Side-chain preferences of a minibinder against a streptococcal LacI family regulator

The surface that the minibinder covers on its target, a LacI family transcription regulator from Streptococcus, consists mainly of one face of a helix, a neighbouring strand and the loops around them. All structures and binding outcomes described here are computed predictions, with no affinity measurements behind them.

Target sequence: MQSYQLTALIVKDDLIALRFIHWLNNQGIRIPEAYAIISFNNSIFAEIMHPFLTTYDINIKELGKESVQRLLDLLKNPQTKAQKITVPFRLIERESVSMG

Starting binder: DPNHVRPIVAERKNKDELALTLDLSKYKKAQGYYDAQQLKTQQRVVAYVFRQMRLAAKVNPQLKKLLELDLIKPTVDPKTGIITFDVDTSVLN

Modelled complex:
Amino acid sequence: MQSYQLTALIVKDDLIALRFIHWLNNQGIRIPEAYAIISFNNSIFAEIMHPFLTTYDINIKELGKESVQRLLDLLKNPQTKAQKITVPFRLIERESVSMG
Amino acid sequence: DPNHVRPIVAERKNKDELALTLDLSKYKKAQGYYDAQQLKTQQRVVAYVFRQMRLAAKVNPQLKKLLELDLIKPTVDPKTGIITFDVDTSVLN
């Protein structure tokens, strides 16, 4: 395991993260140098000012594809047991997390 | 990371009913401050799932029939983050 930045903050959406980074900059604190910040939603706020936000995307495309495939499997094979599949959020890596 | 996953459950409820459940609840807290945004996200997911169903229906006659007869009913719950598609398959039996 490589040494990583030990302080990481997960922020519930991109706009809040943007405002927090702006406040930190006004205090002389630079991201990602001081903290790693990860946000959610992959909105337009993730790319409007530096550092661009590393953020989780809900991955609607993969959700839709897997959902329909599970339904098709049940229609094809009536004896198929209940199917549980997990689809992770997709992390979109940008600048608010240090890159090695 | 189990905190960053979305379960999909497809199950047969009985001989005439299937359910497809998409559970967005694990990330509800990050988005729960904006109930309207949560609903909008759920509606986008529903729309995309139906789009994928229509594409699959081009080669799947059973799914095509279910869609043509409006037998797939979505329910969204922004408070829980759960989306359910209830499928009435009685016409196929």

Each mutant is made from, and compared with, the running best, initially the starting binder. Mutations always refer to the binder.

1. If L18F, Y34F and M53R go ahead, the running best is predicted to remain by far the better binder. Binder L18 normally rests on target L74 and L75, and M53 on target L71, while Y34 only grazes target D13. The mutant cannot be placed reliably on the target. Extra bulk or charge may disrupt this leucine patch, but the effects cannot be separated.

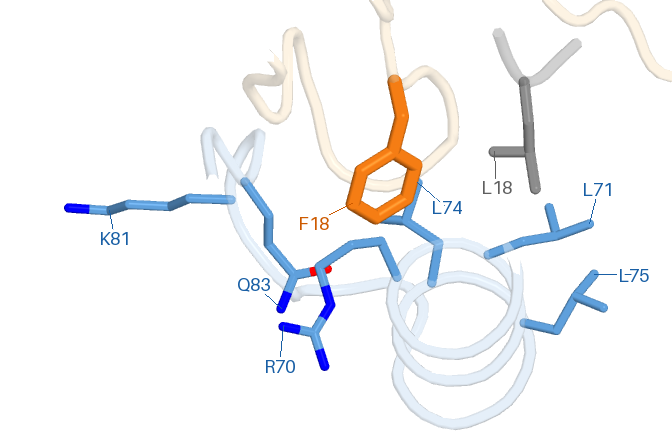
L18F, overlaid on the earlier pose near target L71, L74 and L75, with the old side chain gray, the new one orange and target residues blue. Dashes in these pictures mark polar contacts in a single prediction; the description keeps to bonds found in a majority of the models.

2. A10I, L18F and Y27M together are predicted to weaken binding. Beforehand, binder A10 lies against target R70 and L74, and Y27 against target F40 and F89. The new contacts are uncertain, although enlarging both residues beside target L74 could crowd it.

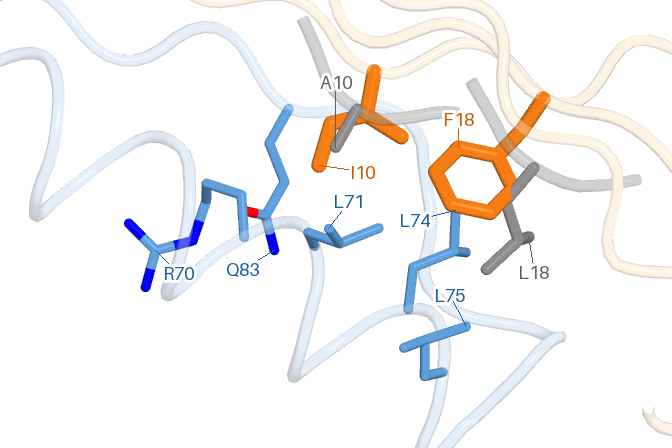
A10I and L18F near target R70, L74 and L75.

3. The I8S/Y48D mutant is expected to engage the target about as strongly as the running best does. S8 exchanges packing on target L63, E66, S67 and V87 for a hydrogen bond to S67, keeping its backbone bond to target I85. D48 retains target I60 but loses K61 and G64. New contacts from binder Q52 to target K61 and K65 may compensate.

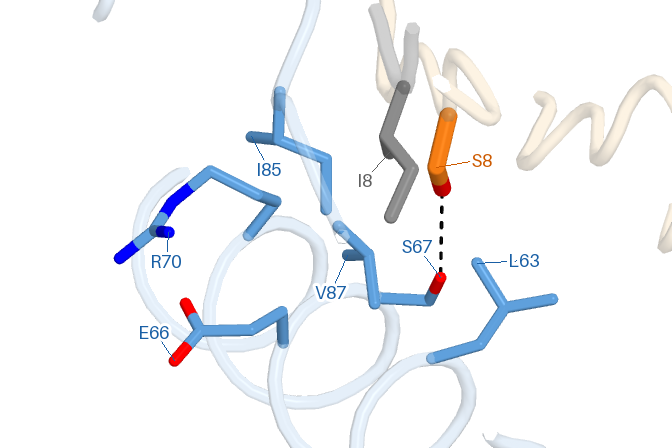
I8S among target L63, S67, I85 and V87.

4. Introduce Y34D, Y48E and N60D, and the result is a predicted improvement in binding. D34 has no stable partner, E48 keeps target I60 and K61 while leaving G64, and D60 touches target L72 as asparagine does. Added negative charge may suit the lysine-bearing target helix, and binder R6 and R12 gain hydrogen bonds to the backbone of target V87 and N77, respectively. No single mutation can be credited, and all three are carried forward.

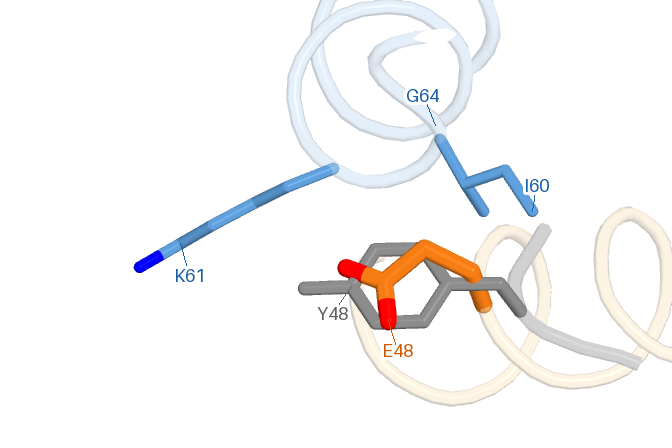
Y48E beside target I60, K61 and G64.

5. As a result of V9I and Q62H, predicted affinity is essentially neither gained nor lost. Isoleucine, β-branched like valine, preserves the contact with target K84, and H62 gives up only a marginal contact with target L75.

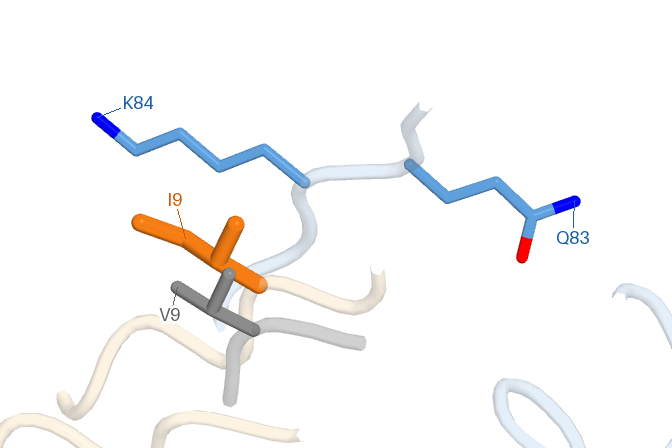
V9I beside target Q83 and K84.

6. If A10L and R44S are made, the running best is expected to stay the stronger binder. L10 keeps alanine's contacts with target R70, L74 and Q83, but the short S44 scarcely reaches target I60, against which arginine packs. Binder R12 also loses hydrogen bonds to target L74, N77 and K81. Either poorer cover of I60 or displacement by the larger leucine could be responsible.

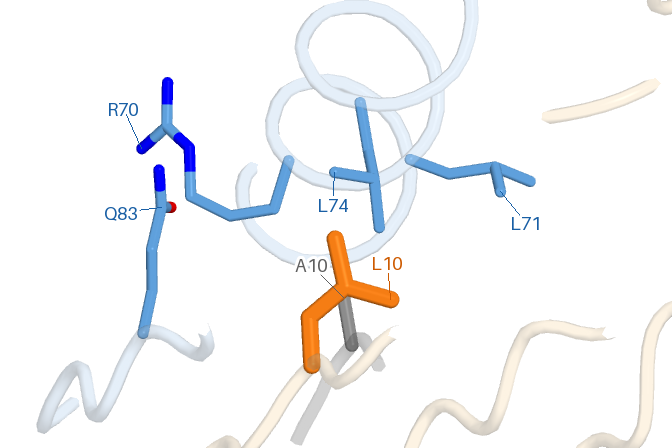
A10L near target R70, L74 and Q83.

7. In the calculations, E11D, Q52D and Q62M weaken binding. D11 still touches target A82, and M62 improves on glutamine's slight contact by reaching target L75 and K76. D52 keeps target G64 and V68 but exchanges packing on K65 for a bond to its backbone. The cost may lie in this shorter side chain, or in the bonds that binder R12 loses to target N77 and T80.

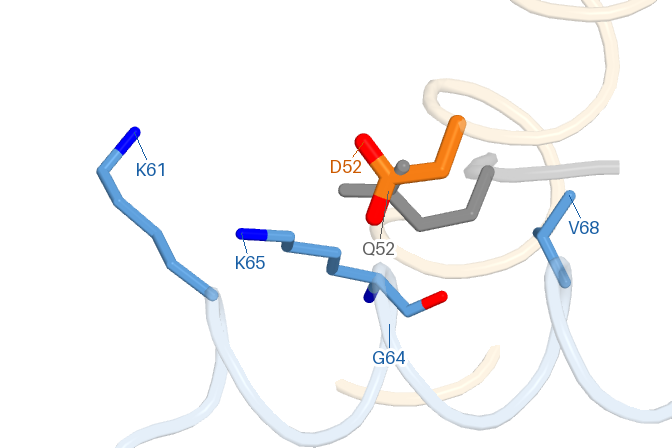
Q52D beside target G64, K65 and V68.

8. The Q52E/D60L mutant is modelled to engage the target less strongly than the running best does. Position 52 still meets target G64, K65 and V68, and position 60 target L72, although binder L63 loses its contact with that leucine. These largely unchanged contacts do not readily explain the decline.

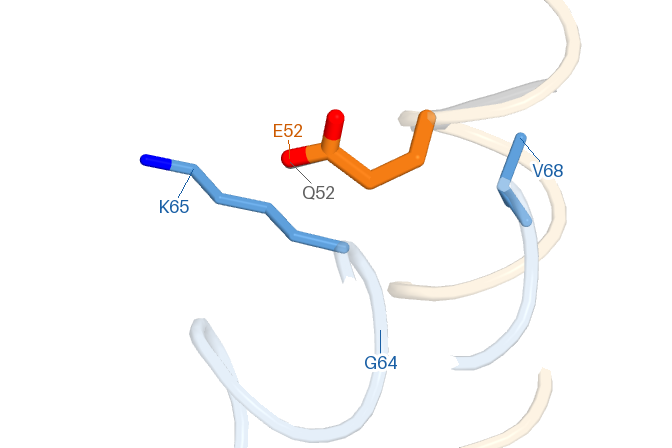
Q52E near target G64, K65 and V68, with the old binder overlaid on the new pose.

9. Introducing I8V and L22H brings no appreciable shift in predicted binding. The smaller V8 retains target S67 and the backbone bond to I85 but loses L63, E66 and V87. H22 keeps leucine's contact with target L63 and adds a hydrogen bond to S67, possibly offsetting the lost packing.

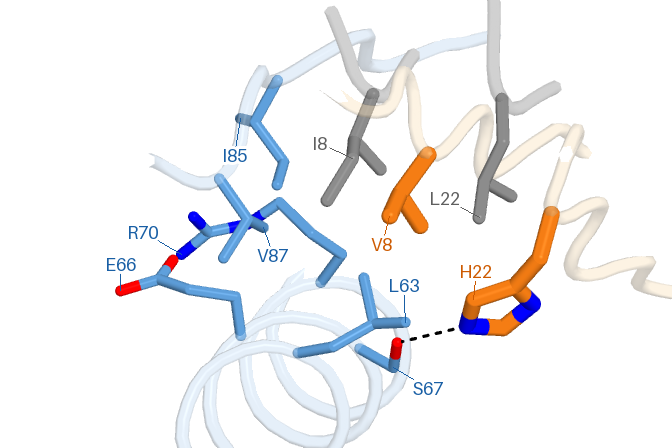
I8V and L22H around target L63, S67 and I85.

10. With A30D, Q31E and L63Y, computed affinity stays about level. Position 30 still has no lasting contact, and position 31 moves from target F40 to K12. The larger Y63 extends beyond target L72 to V68 and L71, and bonds to the V68 backbone. Losses elsewhere, including binder D60 on target L72, may cancel this gain.

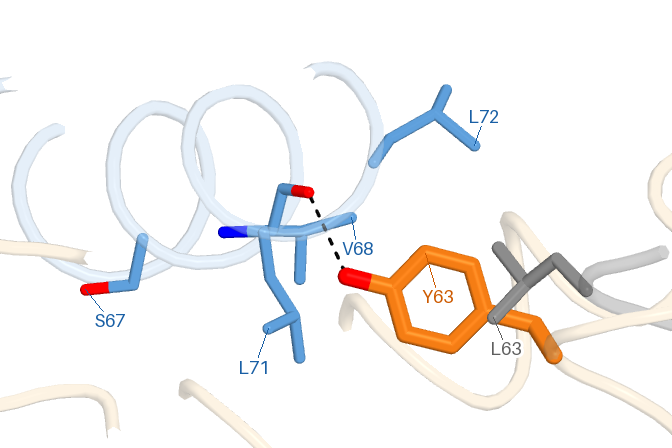
L63Y against target V68, L71 and L72.

11. If Y27L and T41V go ahead, the running best is predicted to be roughly matched. L27 loses the hydrogen bond to target N41 and the packing on I58 but retains F89, suggesting that a nonpolar contact there suffices. Position 41 only brushes target I58 in either form.

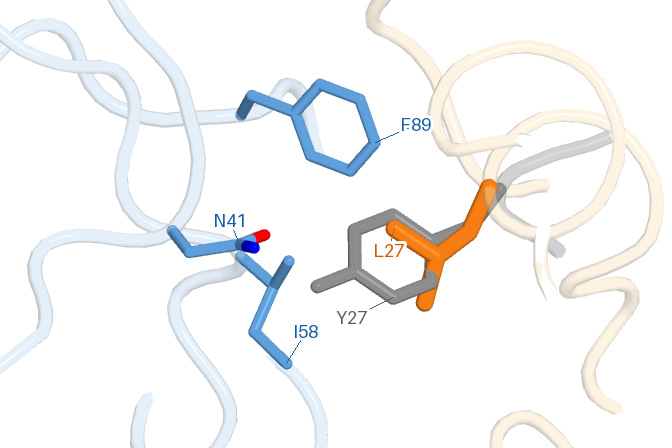
Y27L near target N41, I58 and F89.

12. P7E and Y27F are predicted to leave binding essentially unchanged. E7 turns a marginal contact with target K84 into a salt bridge. F27 keeps target I58 and F89 but, lacking the hydroxyl, cannot bond to N41, and binder R12 loses some hydrogen bonds. These changes may balance, or each may matter little.

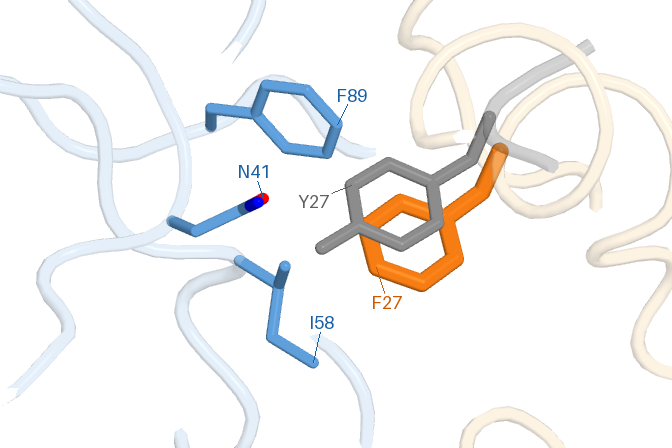
Y27F near target N41, I58 and F89.

13. The R12P/L18I mutant is expected to bind about as strongly as the running best does. Arginine bonds to the backbone of target L74, N77, P78, T80 and K81, whereas proline merely leans on L74. I18 preserves the contacts with target L71, L74 and L75. The arginine network thus appears dispensable here, which cautions against blaming earlier declines on its erosion alone.

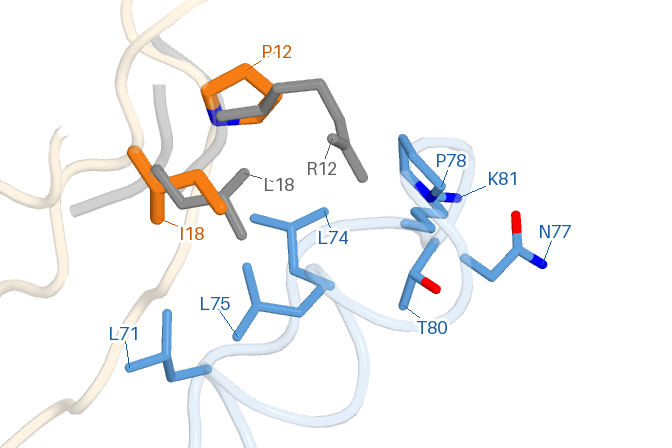
R12P and L18I near target L71, L74, L75 and P78.

14. Introduce R6V and R44I, and predicted binding improves. V6 gives up arginine's side-chain hydrogen bonds but keeps target L63, F89 and the backbone pairing with V87. I44 takes over the contact with target I60. Binder K26 gains target F89, while Y27 exchanges its bond to target N41 for packing on F40 and Y56. Branched nonpolar residues plausibly suit these hydrophobic sites better than arginine does, though neither mutation is tested alone. Both are carried forward.

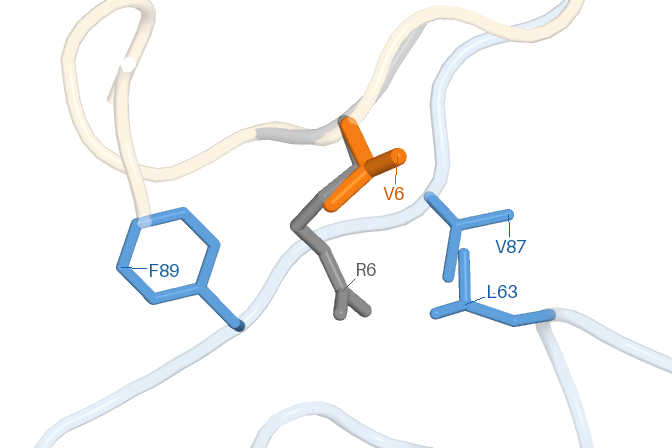
R6V near target L63, V87 and F89, with the old binder overlaid on the new pose.

15. As a result of V6I, R12W and L20Q, modelled affinity is largely unaltered. I6 additionally reaches target I58, and Q20 stays on target S67 while adding a bond to its backbone. W12 replaces much of arginine's hydrogen bonding with packing on target L74 and L75, perhaps an even exchange.

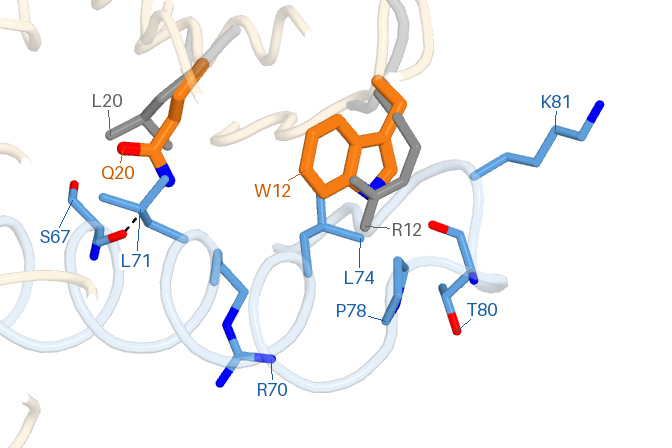
R12W and L20Q near target S67, L74, P78 and K81.

16. If E48M and L63V are made, the mutant is expected to be on a par with the running best. M48 touches target I60 and K61 as glutamate does, suggesting that charge is not essential there. The shorter V63 almost loses target L72, and binder D60 leaves it, with no evident net penalty.

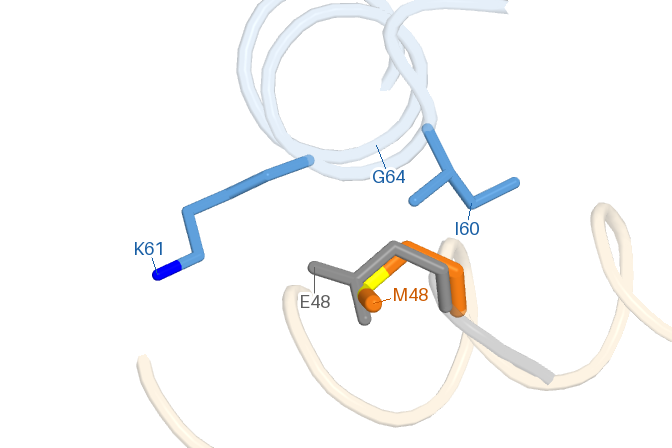
E48M beside target I60, K61 and G64.

The best design overall is mutant 14, which carries R6V, Y34D, R44I, Y48E and N60D and is predicted to bind far better than the starting binder.

Final sequence: DPNHVVPIVAERKNKDELALTLDLSKYKKAQGYDDAQQLKTQQIVVAEVFRQMRLAAKVDPQLKKLLELDLIKPTVDPKTGIITFDVDTSVLN

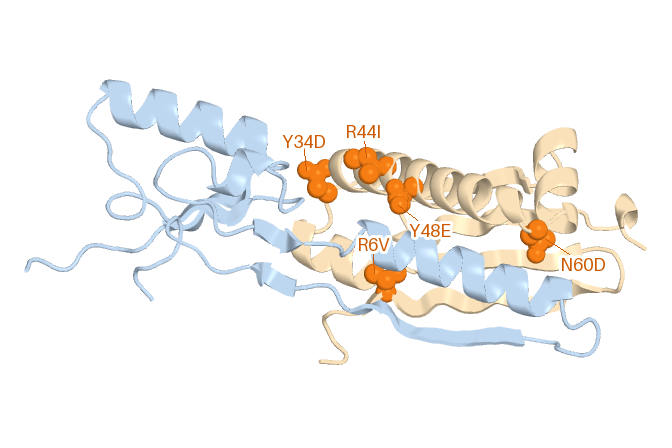
The final complex, with the target pale blue, the binder pale orange and the side chains that differ from the start as orange spheres.

The predictions favour a binder that pairs a strand with the target and covers the adjacent nonpolar surface. Binder positions 4, 6, 8, 10 and 12 form backbone hydrogen bonds with target F89, V87, I85, Q83 and K81, respectively. Branched hydrophobic residues are favoured jointly at position 6, against target L63 and F89, and position 44, against target I60. Binder L18, M53 and L66 supply nonpolar cover for target V68, L71, L74 and L75, and position 27 meets target F89 with an aromatic residue or leucine. Alanine at binder position 10 and glutamine at 52 are best retained, and acidic residues at 34, 48 and 60 are favoured as a set, although 48 also accepts methionine. Positions 8, 12 and 63 tolerate varied side chains.

The predictions argue against binder mutants with larger residues at 10, phenylalanine at 18 or acidic residues at 52 and, on thinner evidence, serine at 44, arginine at 53 or leucine at 60. Each of these appears only alongside other mutations, so its individual cost remains an inference.